The target, an MmcQ/YjbR family DNA-binding protein from Pseudomonadota: MKKPATARKSTTKGVTAADLRKIALSFPEALEKSSYGRPAFFIGKKFFTRHRADDDSLVFIVDGIEQRDMMLELDPKTYFITEHYRNYPSVLVRMDAITMGELRTMLERRFRAIAPKSLLKTLAATAETADVPQKMKARPAPRTRKTARG
The starting design, a 91-residue minibinder: STLALLREALRIAEAAGDRYPYTLRLVQRYIDDYEYNGGDPGDYYERYNIPADADAAADDDYYYYDGYYYRRRRPTESDALYLLYLLRRRQ

Backbone model:
């Protein structure tokens, strides 16, 4: 069996349960709770993500069923659902099909969706030590946009 | 801007013809929501059930009615960029 020089294809292969645990627990207020012998992660009391051993996938709650269906449509090799999830705004993610970068992106988006605003403010203040002008924290004043068609 | 990104996503989705009907629908709804079309998000919110998010926040984007949490979804720049990322991977 020939050994190809592909030792670093980690960008297309996959994440492990150990990778998930390390990254998920790196978020503020993250904690792990075992359910059915599988890791389940929370930010405080809010569900963060869970590993499914049956199909080696991750459960991600997304912003809506339409977003979930778009993800299924655009990348069915990575994203899927079972019948159980049909009516939920959730997507299953094959762990062997995503990169570490994609995993971080999905966890960051979920974290920002469920984390308290005070915690997000603390994180923004810490990031500002980089001395780079940031457009961050332009939580825009509610700009009542009157018709864009005008 | 978010609207400019969404219009680019619409162009790409329309150029694909009818290959991505769910994506096209999402992009069109995002544009409606971004323009603050106070009309009827109803079919999305009516079908939207967040049982795994049992403590859906009682903020401006959610309301509770008849046993279900309904969410008015406003797209952000991050939403538009992520949609474009997924769309561009298919080109």
């Amino acid at each position: 069996m020939k050994k190809p020089a592909t030792a670093r294809k980690s960008t297309t292969k996959g994440v492990t349960a150990a990778d998930l645990r390390k990254i998920a627990l790196s978020f503020p207020e993250a904690l792990e709770k075992s359910s059915y012998g599988r890791p389940a992660f929370f930010i405080g009391k809010k569900f963060f993500t869970r590993h499914r051993a049956d199909d080696d996938s991750l459960v991600f709650i997304v912003d809506g069923i339409e977003q979930r269906d778009m993800m299924l449509e655009l990348d069915p090799k990575t994203y899927f659902i079972t019948e159980h999830y049909r009516n939920y705004p959730s997507v299953l993610v094959r762990m062997d099909a995503i990169t570490m970068g994609e995993l971080r992106t999905m966890l960051e988006r979920r974290f920002r969706a469920i984390a308290p605003k005070s915690l997000l403010k603390t994180l923004a203040a810490t990031a500002e030590t980089a001395d780079v002008p940031q457009k961050m924290k332009a939580r825009p004043a509610p700009r009542t946009r009157k018709t864009a068609r005008g | 801007s978010t609207l400019a990104l969404l219009r680019e996503a619409l162009r790409i989705a329309e150029a694909a013809g009818d290959r991505y009907p769910y994506t096209l629908r999402l992009v069109q709804r995002y544009i409606d929501d971004y323009e603050y079309n106070g009309g009827d998000p109803g079919d999305y919110y009516e079908r939207y059930n967040i049982p795994a998010d049992a403590d859906a926040a009682a903020d401006d984007d959610y309301y509770y009615y008849d046993g279900y949490y309904y969410r008015r979804r406003r797209p952000t720049e991050s939403d538009a960029l992520y949609l474009l990322y997924l769309l561009r991977r298919r080109q």

The site on the target is a mixed surface. Its helices offer a greasy patch, Met70, Met71 and Leu74, edged by acids: Glu66, Asp69, Glu73 and Glu102. Close by lies a basic stretch with Arg109 and Arg112. Loops add Asp63, Asp75 and the run Asn87, Tyr88, Pro89. A binder here has to cover the greasy patch while matching charges of both signs.

The starting design does this mostly with two helices. On its helix 2, Tyr22, Thr23 and Leu26 lie against the target's Asp69, Met70 and Glu73, and Arg29 forms a salt bridge with Glu66. On its helix 4, Leu83, Leu86 and Leu87 cover Met70 and Leu74, while Asp79 pairs with Arg109. Binder residues Tyr48 and Pro51 reach the Tyr88 and Pro89 loop. Every structure here is a model, and every effect described rests on how a structure prediction program scores the interface, not on a laboratory measurement.

The first candidate carries R89Q and R90Q, at the end of the binder's helix 4. Arg89 forms salt bridges with the target's Asp75 and Glu102; Arg90 hydrogen-bonds to the backbone of Leu74 and packs against that residue. The candidate ranks higher than the starting design, so both glutamines enter the parent sequence. Gln89 keeps only a slight contact with Glu102, while Gln90 still packs on Leu74. The pose also changes. Losing two salt bridges would not suggest a gain, so the contacts leave this result unexplained, and the two mutations cannot be separated.

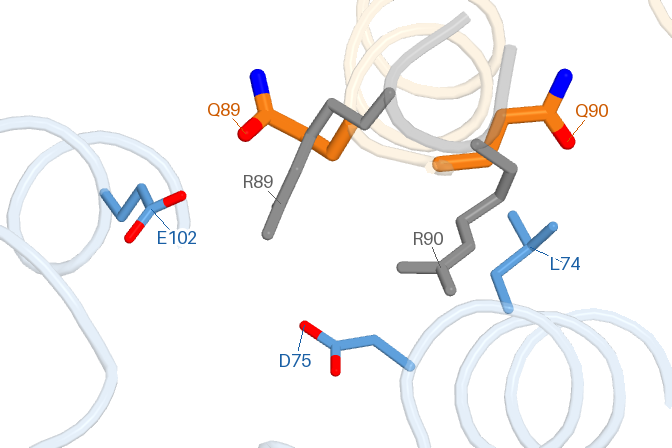
Close-up of R89Q and R90Q, with the old side chains in gray, the new ones in orange, and the target's Leu74, Asp75 and Glu102 in blue. Throughout, dashed lines are the polar contacts of just the one model drawn; the text counts only contacts that most of the models share.

The next candidate tests Y85E and L86N, also on helix 4. In the parent sequence, Tyr85 packs on the target's Glu102 and hydrogen-bonds to it, and Leu86 packs on Met70 and Met71. The model gives a predicted loss, and the parent sequence stays as it is. Glu85 has no lasting contact with the target, and Asn86 keeps Met70 but not Met71. Binder Tyr69 also loses its contacts with Ile65 and Tyr88. A likely reason is that an acid at 85 is repelled by Glu102 and a polar side chain at 86 suits the methionines poorly, though the pair was tested only together.

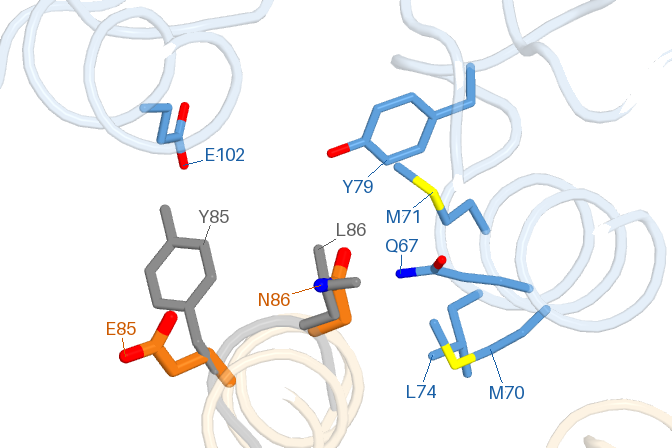
Close-up of Y85E and L86N, with the target's Gln67, Met70, Met71, Leu74, Tyr79 and Glu102.

Now consider Y22F with G67Q. Tyr22, on helix 2, packs on the target's Asp69 and Glu73, and its backbone hydrogen-bonds to Glu73. Gly67, in a loop, only grazes Asn87. By the model, this candidate is about as likely to bind as the parent sequence, which is kept. Phe22 repeats every contact of Tyr22, while Gln67 has no lasting one. The tyrosine's hydroxyl probably matters little here, since the ring and the backbone supply the contacts.

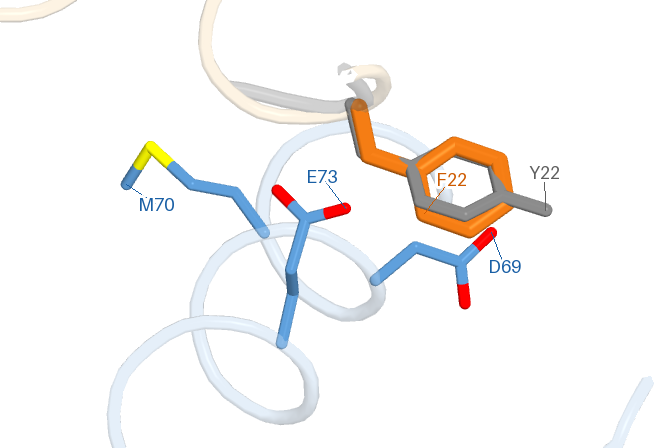
Close-up of Y22F, with the target's Asp69, Met70 and Glu73.

Y22F returns, this time beside I12R. Ile12 sits on helix 1 and has no lasting contact with the target; Tyr22 has the contacts just described. This candidate ranks lower, and neither mutation is kept. Phe22 again holds Asp69 and Glu73, and Arg12 touches nothing on the target. The differences appear elsewhere: binder Asp60 gains a salt bridge with Lys46, while Tyr69, Tyr70 and Tyr85 lose contacts with Ile65, Glu66 and Glu102. Suspicion falls on I12R, because Phe22 was tolerated before, but no candidate tests it alone.

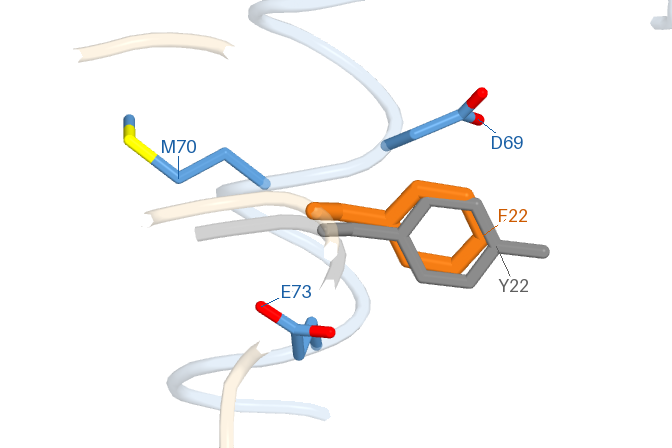
Close-up of Y22F, with the target's Asp69, Met70 and Glu73.

The next pair is T23N and Q89Y. Thr23, in the middle of helix 2, packs on the target's Met70 and Leu74 and hydrogen-bonds to Glu73 through both its backbone and its side chain. Gln89 has its slight contact with Glu102. The predicted loss is large, and the parent sequence is unchanged. The model does not settle on a placement for this candidate, so there are no new contacts to read. Asparagine is more polar than threonine and may suit Met70 and Leu74 less well, but Tyr89 could equally be at fault.

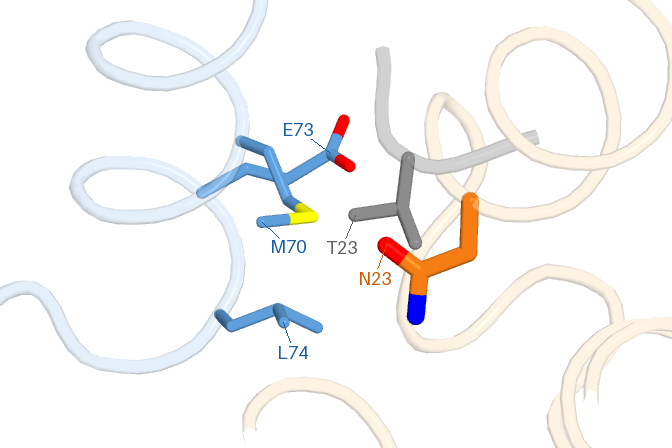
Close-up of T23N, with the variant laid onto the earlier design's pose and the target's Met70, Glu73 and Leu74 drawn.

Two tyrosines become arginines in Y30R and Y82R. Tyr30, on helix 2, lies at the edge of contact with the target's Asp63 and Gln67. Tyr82, on helix 4, packs on Thr105 and Arg109. The candidate is far less likely to bind, by the model, and the parent sequence stands. Again the predicted placement is too uncertain to interpret. An arginine at 82 would bring positive charge toward Arg109, a plausible source of trouble, but the share owed to Y30R is unknown.

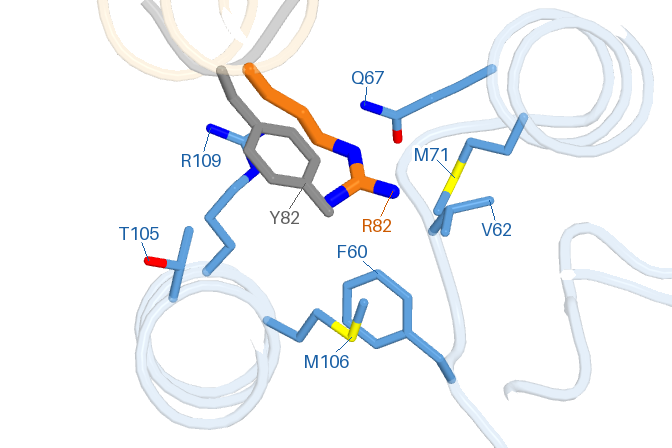
Close-up of Y82R, with the variant laid onto the earlier design's pose and the target's Phe60, Val62, Gln67, Met71, Thr105, Met106 and Arg109 drawn.

T23V is a single mutation, so its effect can be read directly. It removes the hydroxyl of Thr23, which hydrogen-bonds to the target's Glu73, and leaves a side chain of similar size facing Met70 and Leu74. The candidate ranks far lower, and Thr23 stays. No reliable pose comes with it. In this parent sequence, the lost side-chain hydrogen bond to Glu73 is a reasonable suspect.

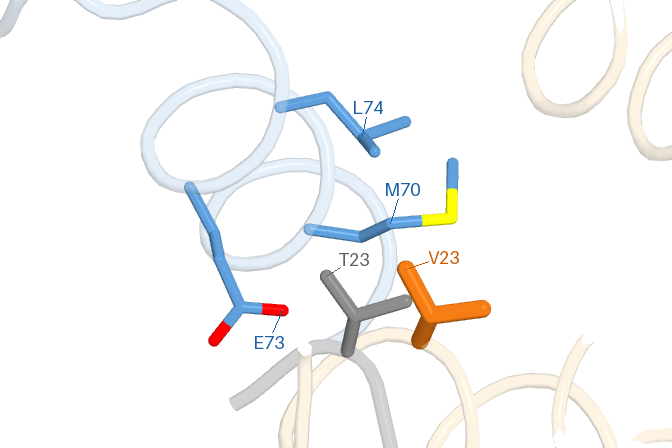
Close-up of T23V, with the target's Met70, Glu73 and Leu74.

Y82H is also tested alone. Tyr82 packs on the target's Thr105 and Arg109. The model predicts a gain, and His82 joins the parent sequence. The histidine hydrogen-bonds to both Glu102 and Arg109 and packs on them, in a changed pose. A smaller, more polar ring probably suits this charged pair better than tyrosine does.

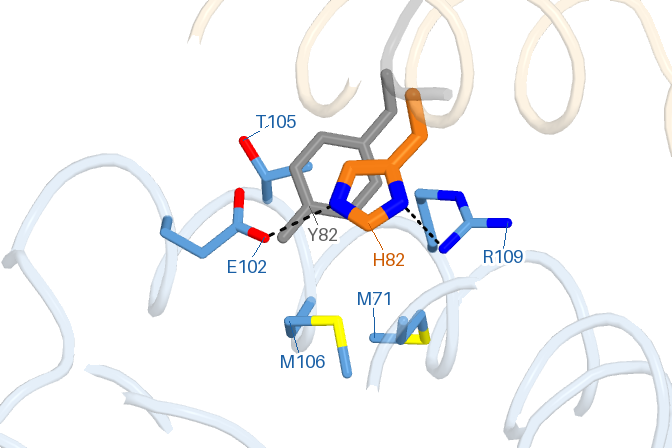
Close-up of Y82H, with the old binder laid onto the new pose and the target's Met71, Glu102, Thr105, Met106 and Arg109 drawn.

The following candidate combines R72L and D79Y. Arg72, on strand 3, has no lasting contact with the target. Asp79, on helix 4, forms a salt bridge with Arg109 and a hydrogen bond with Gln67, although it also sits near the like-charged Asp63. The result is a predicted loss, and both original residues stay. Leu72 still touches nothing, and Tyr79 packs on Gln67 and Met70. Binder Arg29 and Arg71 lose contacts with Glu66 and Asp63, while Pro51 and Asp53 gain some with Tyr88 and His84. Giving up the charge pairing with Arg109 is a likely cost, though R72L may contribute.

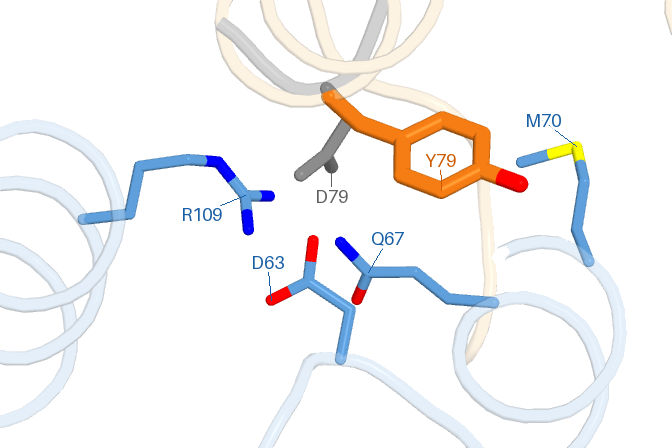
Close-up of D79Y, with the target's Asp63, Gln67, Met70 and Arg109.

S78D changes the first residue of helix 4. Ser78 hydrogen-bonds to the target's Arg109. The candidate ranks lower, and the serine is kept. Asp78 forms a salt bridge with Arg112 instead, and the pose differs. An acid facing arginines looks sensible on charge alone, so the contacts do not account for the loss.

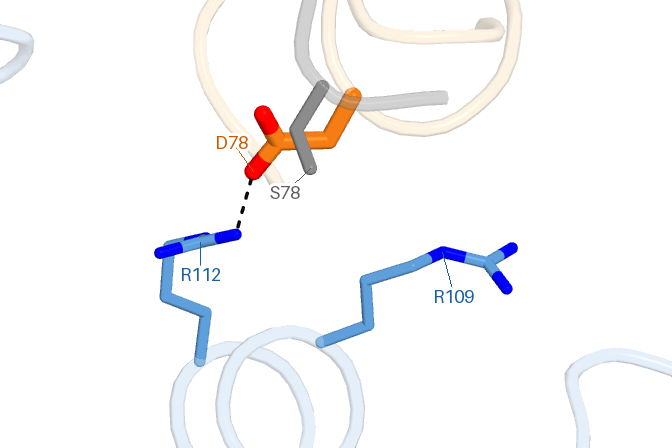
Close-up of S78D, with the target's Arg109 and Arg112.

T23V comes back in the parent sequence that now holds His82, together with N49Q. Thr23 has the same contacts as before, including its side-chain hydrogen bond to Glu73. Asn49, in a loop, has no lasting contact with the target. This candidate is more likely to bind, by the model, and both mutations are carried forward. Val23 keeps its packing on Met70 and Leu74 and its backbone hydrogen bond to Glu73. Gln49 packs on Asn87 and shares a backbone-to-backbone hydrogen bond with it. Binder Tyr30 gains hydrogen bonds to Glu66 and Gln67, while Arg29 loses its packing on Glu66. The new loop contact may offset the loss at 23, but neither mutation is tested alone in this parent sequence.

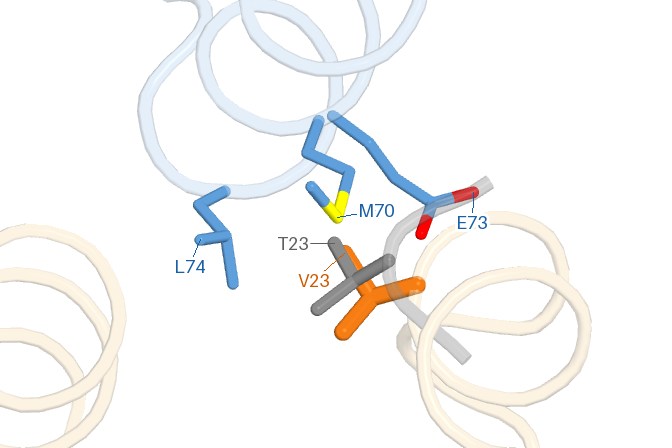
Close-up of T23V, with the target's Met70, Glu73 and Leu74.

H82Y puts the tyrosine back. His82 packs on the target's Met71, Glu102 and Arg109 and hydrogen-bonds to the last two. The predicted loss is large, and His82 stays. Tyr82 packs on Arg109 alone. Losing the polar contacts with Glu102 and Arg109 is the likely reason, in line with the gain seen when the histidine first arrived.

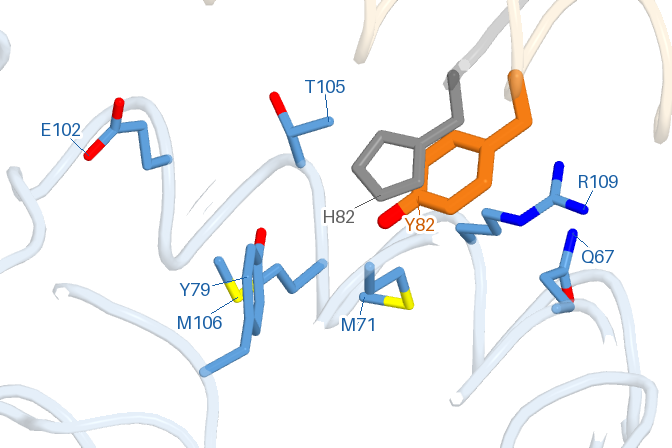
Close-up of H82Y, with the target's Gln67, Met71, Tyr79, Glu102, Thr105, Met106 and Arg109.

The same reversal is tried with S78D. Ser78 hydrogen-bonds to the target's Arg109, and His82 has the contacts just listed. The pair ranks far below the parent sequence, which does not change. Asp78 forms salt bridges with Arg109 and Arg112 and a backbone hydrogen bond to Arg109, yet Tyr82 again packs only on Arg109. Gln49 also loses its backbone hydrogen bond with Asn87. Since H82Y alone brings a large predicted loss, it probably accounts for much of this one; the added salt bridges do not make up for it.

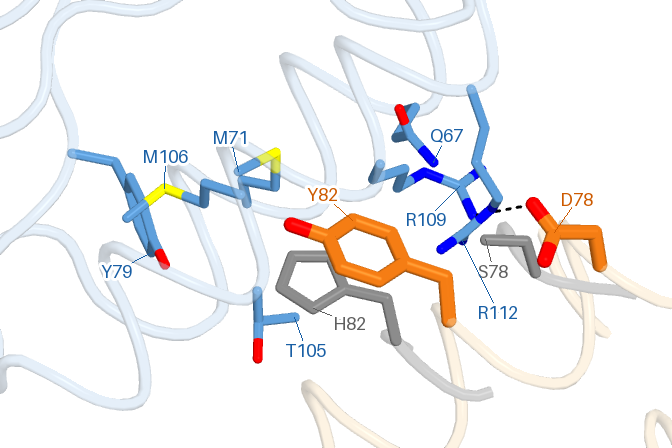
Close-up of S78D and H82Y, with the target's Gln67, Met71, Tyr79, Thr105, Met106, Arg109 and Arg112.

A58Q and R72Y lie away from the center of the interface. Ala58, on helix 3, grazes the target's Lys46, and Arg72 has a slight contact with Met136. The model predicts a large loss, and neither mutation is kept. Gln58 makes no more of Lys46 than alanine did, and Tyr72 has no lasting contact. Elsewhere, the binder's Pro51, Arg73 and His82 lose contacts with Tyr85, Gln67 and Arg109. Nothing at the two mutated positions explains so large an effect.

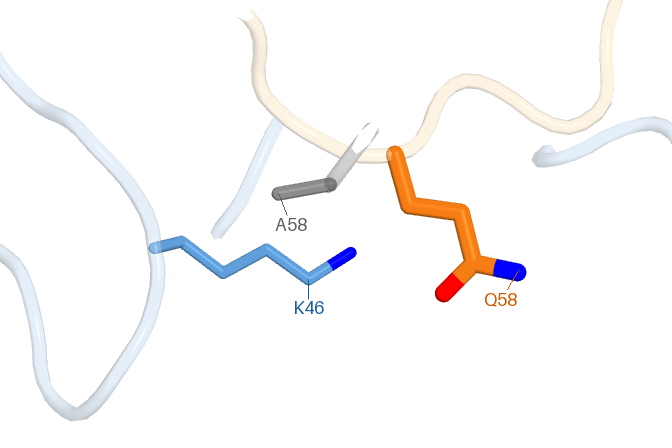
Close-up of A58Q, with the target's Lys46.

S78D is now tested alone in the parent sequence with Val23, Gln49 and His82. Ser78 still hydrogen-bonds to the target's Arg109. Once more the candidate ranks lower, and Ser78 remains. Asp78 forms salt bridges with both Arg109 and Arg112, but it also sits near the acidic Asp63. That repulsion may cost something, yet it was absent when S78D first ranked lower, so it cannot be the whole story.

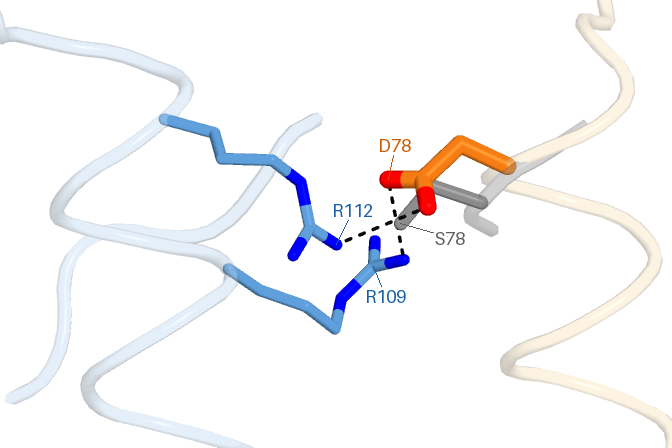
Close-up of S78D, with the target's Arg109 and Arg112.

The next candidate pairs S78D with P75M. Pro75 lies in the loop just before helix 4 and has no lasting contact with the target; Ser78 has its hydrogen bond to Arg109. The pair brings a predicted gain and enters the parent sequence. Asp78 forms a salt bridge with Arg112 and a backbone hydrogen bond to Arg109, while Met75 only grazes Gln67. Binder Tyr30 and Tyr48 gain packing on Met70 and Tyr88, though His82 loses its hydrogen bond to Arg109. Because S78D alone ranks lower in the same parent sequence, P75M makes the difference beside Asp78. Its slight contact does not show how, and P75M alone is untested.

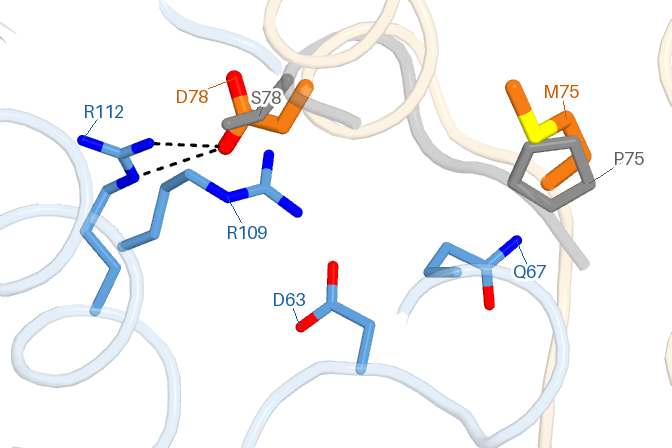
Close-up of S78D and P75M, with the target's Asp63, Gln67, Arg109 and Arg112.

That candidate is the best of the series, and the model ranks it far above the starting design: STLALLREALRIAEAAGDRYPYVLRLVQRYIDDYEYNGGDPGDYYERYQIPADADAAADDDYYYYDGYYYRRRRMTEDDALHLLYLLRQQQ

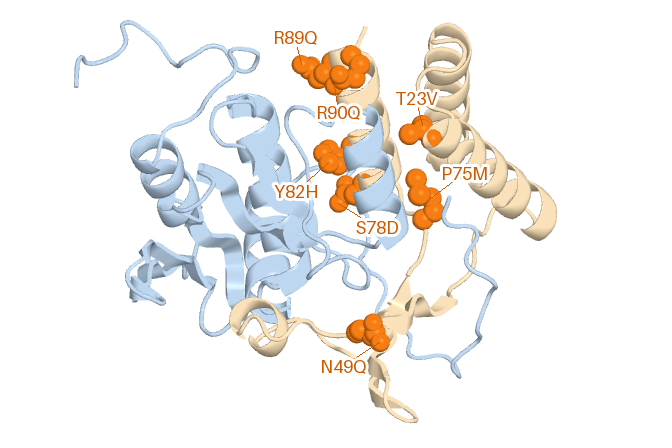
The whole final complex, with the target in pale blue, the binder in pale orange, and the side chains that differ from the start as orange spheres.

What does this target want from a binder? The predictions favor a greasy core on two helices: Val23 and Leu26 on helix 2, with Leu83, Leu86 and Leu87 on helix 4, covering the target's Met70 and Leu74. Position 22 wants an aromatic ring, and tyrosine or phenylalanine makes the same contacts. Position 23 depends on its surroundings: valine ranks far lower alone in an earlier parent sequence but is accepted later beside Gln49, so it is safest to treat those two as a set.

Around that core, polar groups should match the target's charges. Position 82 gives the clearest lesson: histidine, close to Glu102 and Arg109, is favored over tyrosine in both directions of the swap, and arginine fares badly in its one test, alongside Y30R. Asp79 is worth keeping for its salt bridge with Arg109, and Tyr85 for its contacts with Glu102, although their replacements were tested only in pairs. Aspartate at 78 is favored only with Met75. Glutamines at 89 and 90 are favored over arginines as a pair, a reminder that more salt bridges do not always mean a better prediction. At the edge, Gln49, Tyr48 and Pro51 serve the loop from Tyr85 to Pro89.

The predictions advise against an acid facing Glu102, a polar residue in place of Leu86, and casual changes at positions with little contact, such as 12, 58 and 72. Candidates with mutations there all rank lower, even though the contacts seldom show why and none of those mutations was tested alone.